Client: A lone glutamate stands out among the histidines and greasy side chains at this site. The target is a PGG domain-containing protein from Oryzinae, possibly just one domain of it, and I have a 65-residue minibinder.

Target: MTSNGSTALHIVASHGHVELAALICESAPSLVATRNRCLDTPLHCAAKAGHGQVVACLLRAIEAAGREAAETTLQARNRTGVTALHEAVRHGRVEVVDLLMTTAPWLASVITDGGLSPLYMAVSHSVQMVRALLRPSQNGGPSPASAAGPEGRTALHVAAISRTKGMI

Starting binder: SSKKNRVVRLAFKIMKDLYKENPDDKEKLREQADDLLRSAFIAIVGEVDEKLVKKALEEYDKYIN

In silico complex, binder last:
Amino acid sequence: MTSNGSTALHIVASHGHVELAALICESAPSLVATRNRCLDTPLHCAAKAGHGQVVACLLRAIEAAGREAAETTLQARNRTGVTALHEAVRHGRVEVVDLLMTTAPWLASVITDGGLSPLYMAVSHSVQMVRALLRPSQNGGPSPASAAGPEGRTALHVAAISRTKGMI
Amino acid sequence: SSKKNRVVRLAFKIMKDLYKENPDDKEKLREQADDLLRSAFIAIVGEVDEKLVKKALEEYDKYIN
């Protein structure tokens, strides 16, 4: 454990080394739920950095721990009050957002301590980021992000802007 | 044995990335490498191999100089 409270899995996740991440997840699967002094999970670190292969590896290990443990780890808020999905959106990591929305689309409904949804973060970022958050659920239903109250109205407005820009 | 050598080999790849990111602060690089090696040994092997860690850190000193 480092002076920042980071485990090997945090460090590896930040640097995108999938082979070592997989070996750690096989040998010490409980490390996926650990939080350093920034309250980051390894998933926060990988999501912020945009390391999609490590994110996929971590998601498999998180899911293997069981539904309740997985939900706790996935919705964990770090010291800045955000989940890994918020970090991916904030840093423009569209591939990571796609992976998270495939695995746990309900994360799109989680707000920051300041009331900021992933969709509100995405509005100022890119069409691709908005599209990733608004994609239909695996069962064909609407995205949880699109069901939000004021944010739902904002999402519809952004979707209209996105289609106009994509046509131009 | 081979698992321990695999830990060193894989950790060294990350240690090289740390150098590329911040090549000027060699004391910090050594501290980060030590932390990574020891944490990876504990996570994967369950114990720290002090001889392999020392050897890896000596090799890293040569690499960053």

Consultant: That is the target's E19, which forms a salt bridge with R6 in the binder's first helix. The second helix lies against target residues from M1 and T2 across to I24. Every structure and binding change here is a computational prediction, not an observation. Each mutant is compared with the parent, the best design so far.

Client: What happens with R9L in the first helix? The arginine only grazes target E19.

Consultant: The mutant is expected to be a weaker binder. Leucine finds no lasting target contact, and removing a positive charge near E19 may cost some attraction.

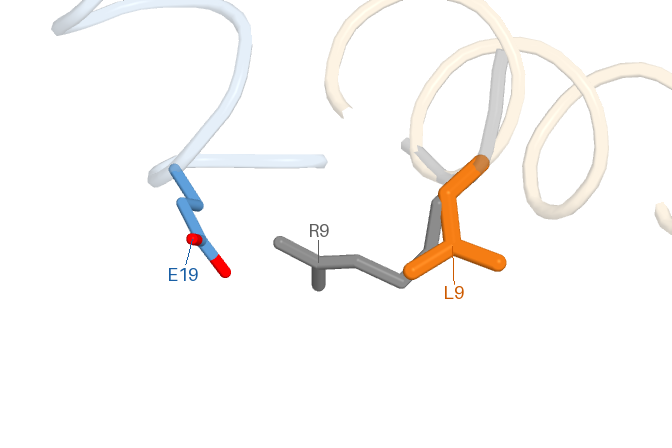
R9L beside target E19, with the old side chain gray, the new one orange and the target blue. These views use one predicted model apiece and draw its polar contacts as dashes; the discussion ignores those that don't recur across predictions.

Client: And I44F in the second helix, where isoleucine rests against target L23 and I24?

Consultant: That brings a large predicted loss, and the complex can no longer be modelled with confidence. The ring is probably too bulky for this spot.

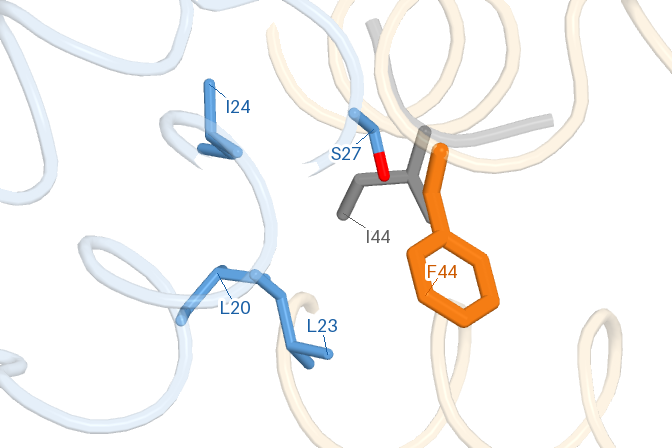
I44F with target L20, L23, I24 and S27.

Client: L36, also in the second helix, leans on target I11. What about L36M?

Consultant: It is predicted to diminish binding. Methionine reaches target A8 as well as I11, while binder I14 shifts from target H15 to L20. Perhaps the flexible chain fits less snugly than branched leucine.

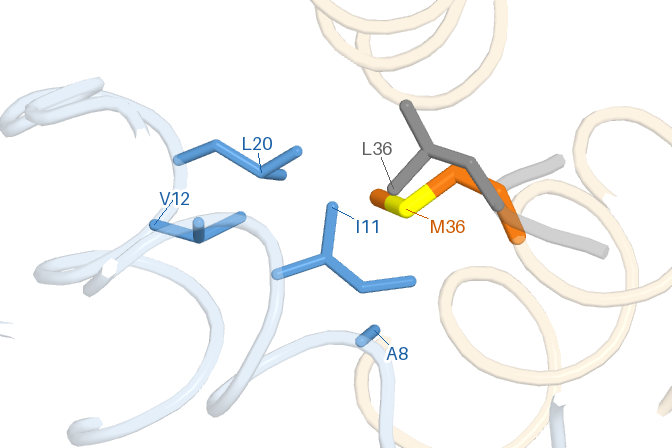
L36M with target A8, I11, V12 and L20.

Client: One turn along, S39 touches target A8 and hydrogen-bonds to the backbone of M1. How does S39D fare?

Consultant: The modelled interaction gets stronger, so this becomes the parent. Aspartate keeps the A8 contact without the M1 bond, while target H15 gains packing from binder E21 and loses it from I14. A8 begins a target helix, where exposed backbone NH groups may suit a short, negatively charged side chain.

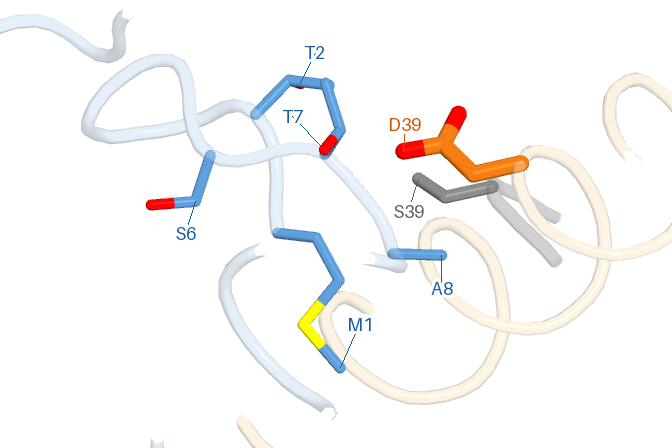
S39D with target M1, T2, S6, T7 and A8.

Client: Back in the first helix, K13 brushes target H17 and E19. What does K13R do?

Consultant: The predicted effect is negative. Arginine forms a salt bridge with E19, so the contacts don't explain the loss.

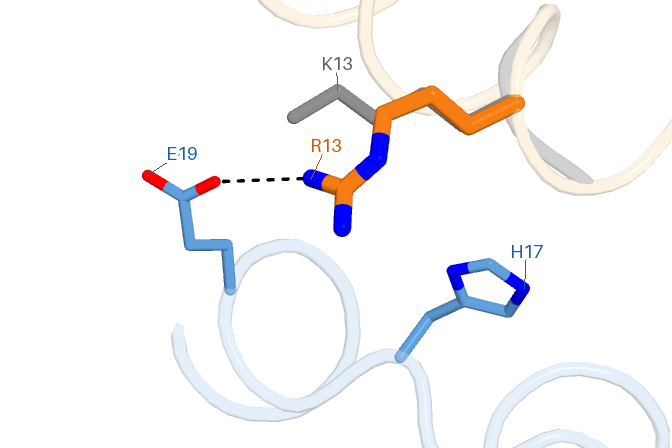
K13R with target H17 and E19.

Client: What about A43F in the second helix? The alanine lightly touches target I24, S27, A28 and L31.

Consultant: This mutant is expected to be a much weaker binder, and its placement on the target becomes uncertain. Light contact with four neighbours may mean an enclosed space with no room for a ring.

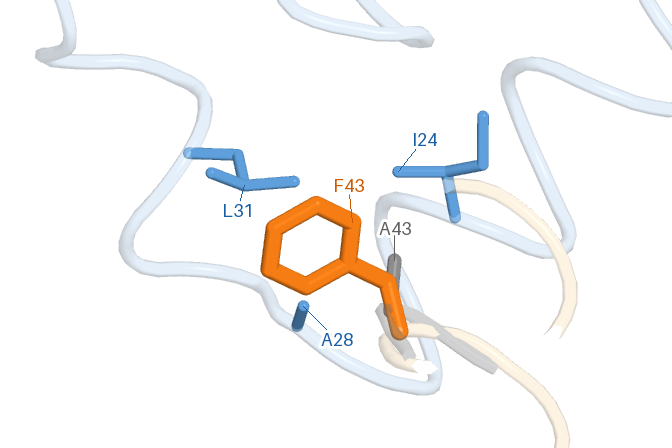
A43F with target I24, A28 and L31.

Client: I14, in the first helix, sits against target V12 and H17. Suppose it becomes valine?

Consultant: I14V is predicted to boost binding, and joins S39D in the parent. Valine keeps H17 but gives up V12. Dropping one carbon might let the helix settle more comfortably, though the contacts alone don't show why.

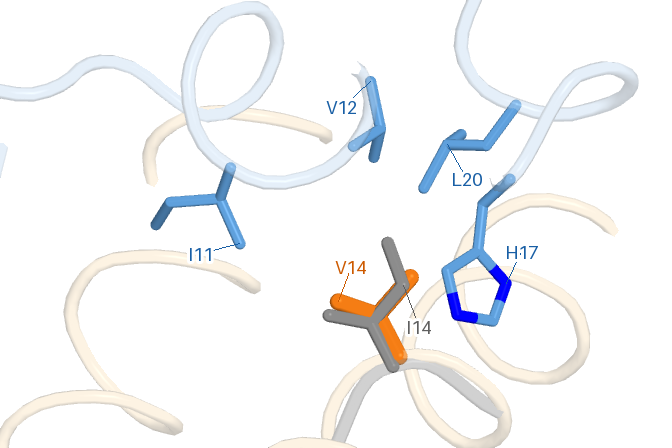
I14V with target I11, V12, H17 and L20.

Client: A turn earlier, L10 lies against target E19 and L20. What does L10A do?

Consultant: Predicted binding is about the same, so the parent stays. Alanine still touches both residues, and binder K13 gains a salt bridge with E19. Leucine's extra bulk seems dispensable.

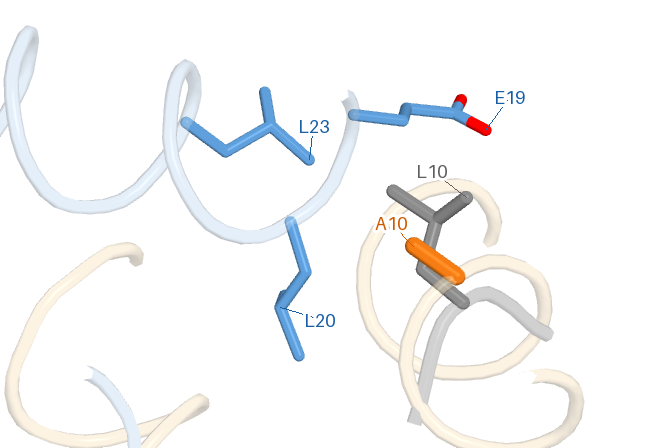
L10A with target E19, L20 and L23.

Client: Farther along that helix, E21 hydrogen-bonds to target H15. How about E21D?

Consultant: The predicted effect is neutral. Aspartate makes the same bond, suggesting some leeway in reach.

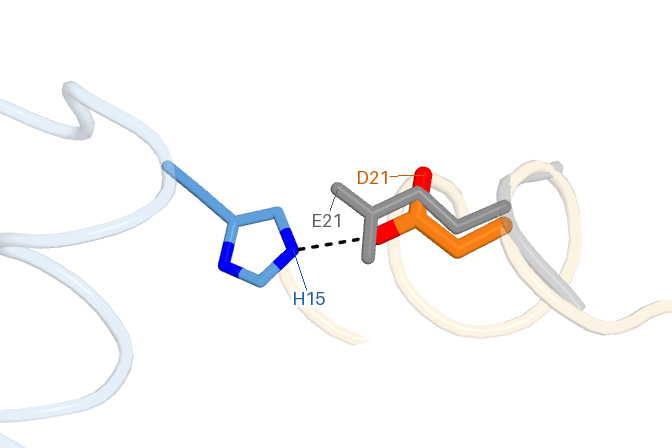
E21D with target H15.

Client: In the current parent, I44 contacts target L23, I24 and S27. What about I44V?

Consultant: The modelled interaction holds steady. Valine keeps all three contacts, and the bridge from binder K13 to target E19 appears. A smaller branched residue evidently covers this patch adequately.

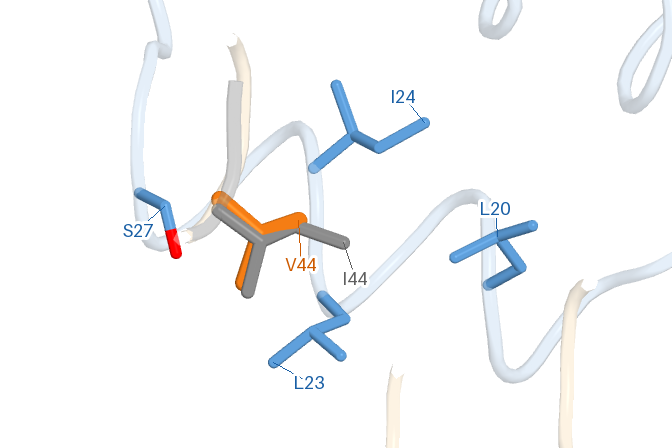
I44V with target L20, L23, I24 and S27.

Client: And E21Q, which takes the charge off the hydrogen-bonding partner of target H15?

Consultant: There is no real predicted change. Glutamine also bonds to H15, so a polar group seems to be enough.

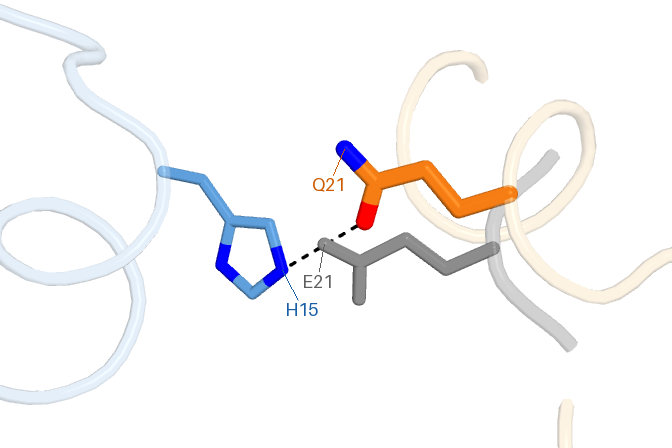
E21Q with target H15.

Client: A40, in the second helix, only just meets target A8. How does A40L do?

Consultant: It is expected to bind about as well as the parent. Leucine reaches target A8, L20 and I24, and binder D17 meets target H15. However, binder D39 trades its packing and backbone bond at A8 for a backbone bond at M1, and I44 loses target S27. These changes may cancel out.

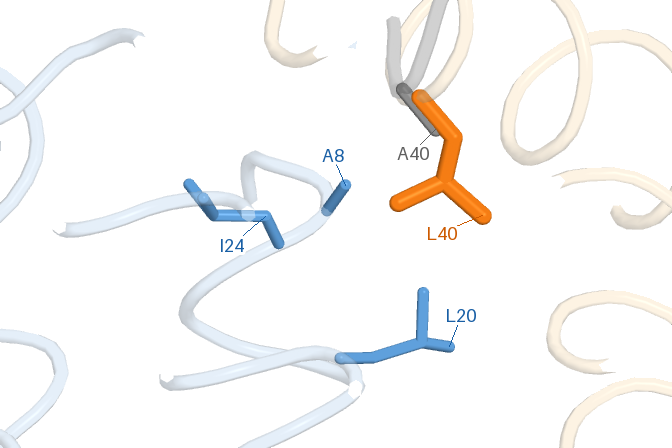
A40L with target A8, L20 and I24.

Client: What if I44, against target L23, I24 and S27, takes the polar mutation I44T?

Consultant: Predicted binding stays level. Threonine keeps L23 and I24, and its backbone hydrogen-bonds to S27. Binder K3 also bonds to S27 and K13 bridges to target E19, while R6 leaves L23. Considering valine and phenylalanine too, a compact shape seems to matter more here than greasiness.

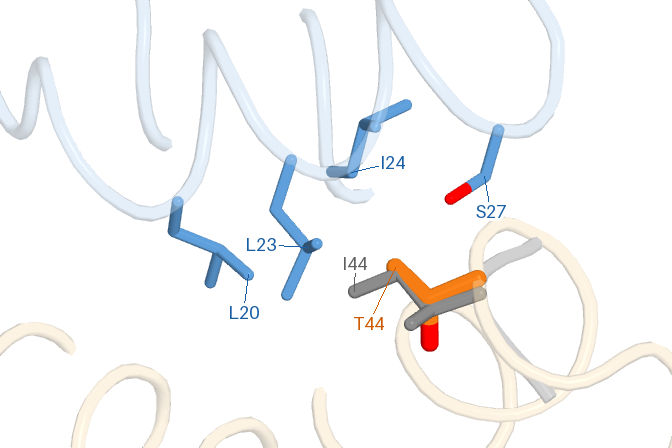
I44T with target L20, L23, I24 and S27.

Client: D35, in the second helix, rests on target M1. What comes of D35A?

Consultant: Neither a predicted gain nor a loss. Alanine hardly reaches M1, and binder K13 again pairs with target E19. The contact with the chain's tip probably contributes little.

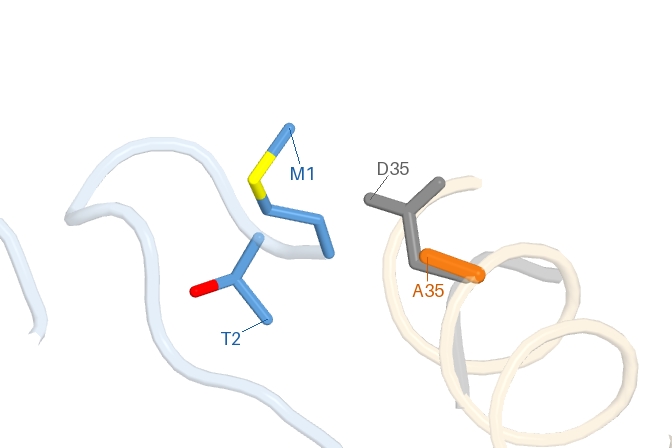
D35A with target M1 and T2.

Client: How about L10Y, replacing the leucine against target E19 and L20?

Consultant: The modelled interaction is essentially unchanged. Tyrosine keeps both contacts and adds target L23, while binder L36 touches target I11. Since alanine is tolerated too, this position is probably fairly open.

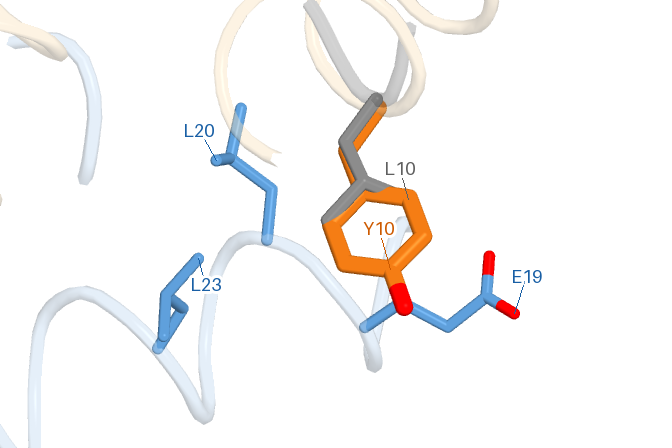
L10Y with target E19, L20 and L23.

Client: L36 nestles against target A8 in the parent. What does L36D do?

Consultant: It is predicted to diminish binding sharply, with no reliable binding arrangement emerging. A charge beside nonpolar A8 and I11 would likely shed water without finding a partner. Together with the methionine result, that suggests both greasiness and shape count.

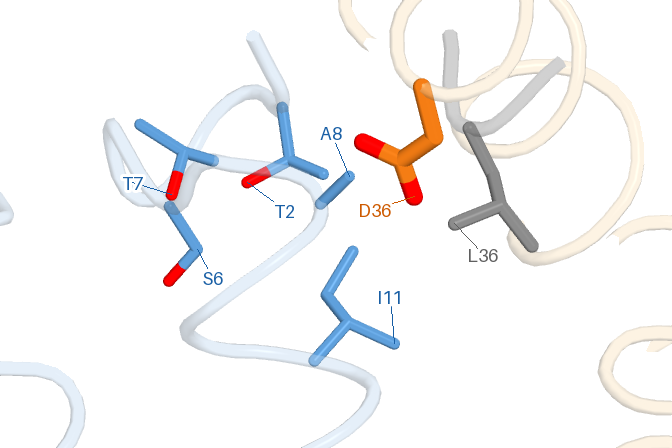
L36D with target T2, S6, T7, A8 and I11.

Client: And L18M in the first helix, where leucine lies against target H15?

Consultant: The predicted effect is negligible. Methionine only skims H15, while binder L36 picks up target I11. Close packing from position 18 may be optional.

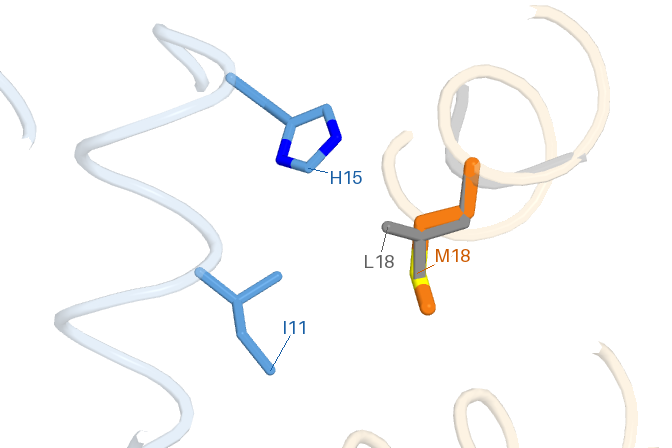
L18M with target I11 and H15.

Client: The parent's D39 touches target T7 and A8 and hydrogen-bonds to the A8 backbone. What about D39E?

Consultant: The modelled interaction gets weaker. Glutamate still touches A8, but loses T7 and instead contacts target M1 and bonds to its backbone. Binder D35 loses M1, while K13 and L36 gain target E19 and I11 respectively. The extra carbon probably carries the charge past the start of the helix. Serine also bonds to M1, so aspartate's advantage may lie in the A8 bond.

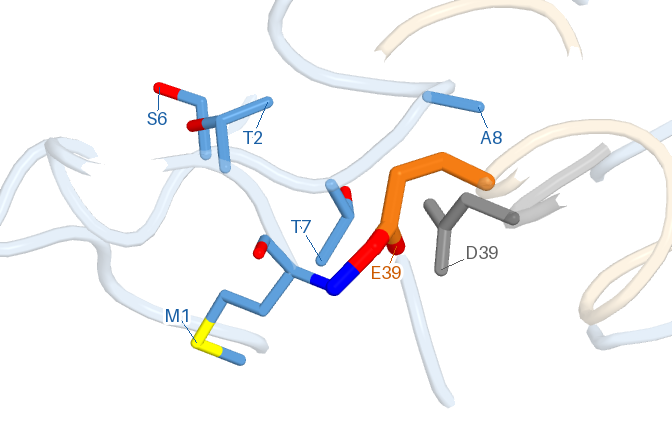
D39E with target M1, T2, S6, T7 and A8.

Client: Which design comes out best overall?

Consultant: The one carrying S39D and I14V. It shows a large predicted gain over the start, and its interface is modelled with confidence.

Final binder: SSKKNRVVRLAFKVMKDLYKENPDDKEKLREQADDLLRDAFIAIVGEVDEKLVKKALEEYDKYIN

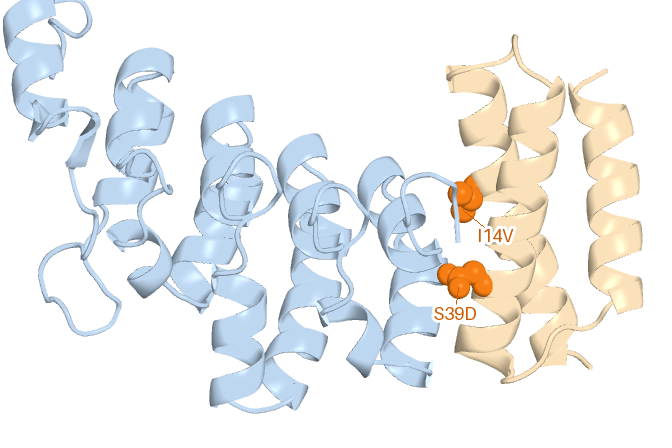
The final complex, with the target pale blue, the binder pale orange and the mutated side chains V14 and D39 as orange spheres.

Client: So what does this target want from a binder?

Consultant: On the binder's second helix, the predictions favor aspartate at 39 to meet the target's A8 backbone, leucine at 36 beside A8, a small residue at 43, and a compact branched one at 44 against target L23 and I24.

On the first helix, they favor valine at 14 against target H17 and retaining R9 and K13 near target E19. Binder R6 bridges to E19 and D17 hydrogen-bonds to H17, though neither is tested by mutation. Position 21 accepts several polar partners for target H15, and positions 10, 18, 35 and 40 tolerate the changes tried.

The predictions argue most strongly against phenylalanine at 43 or 44 and aspartate at 36, and also against methionine at 36 or a longer acid at 39. Extra contacts alone bring no dependable predicted gain.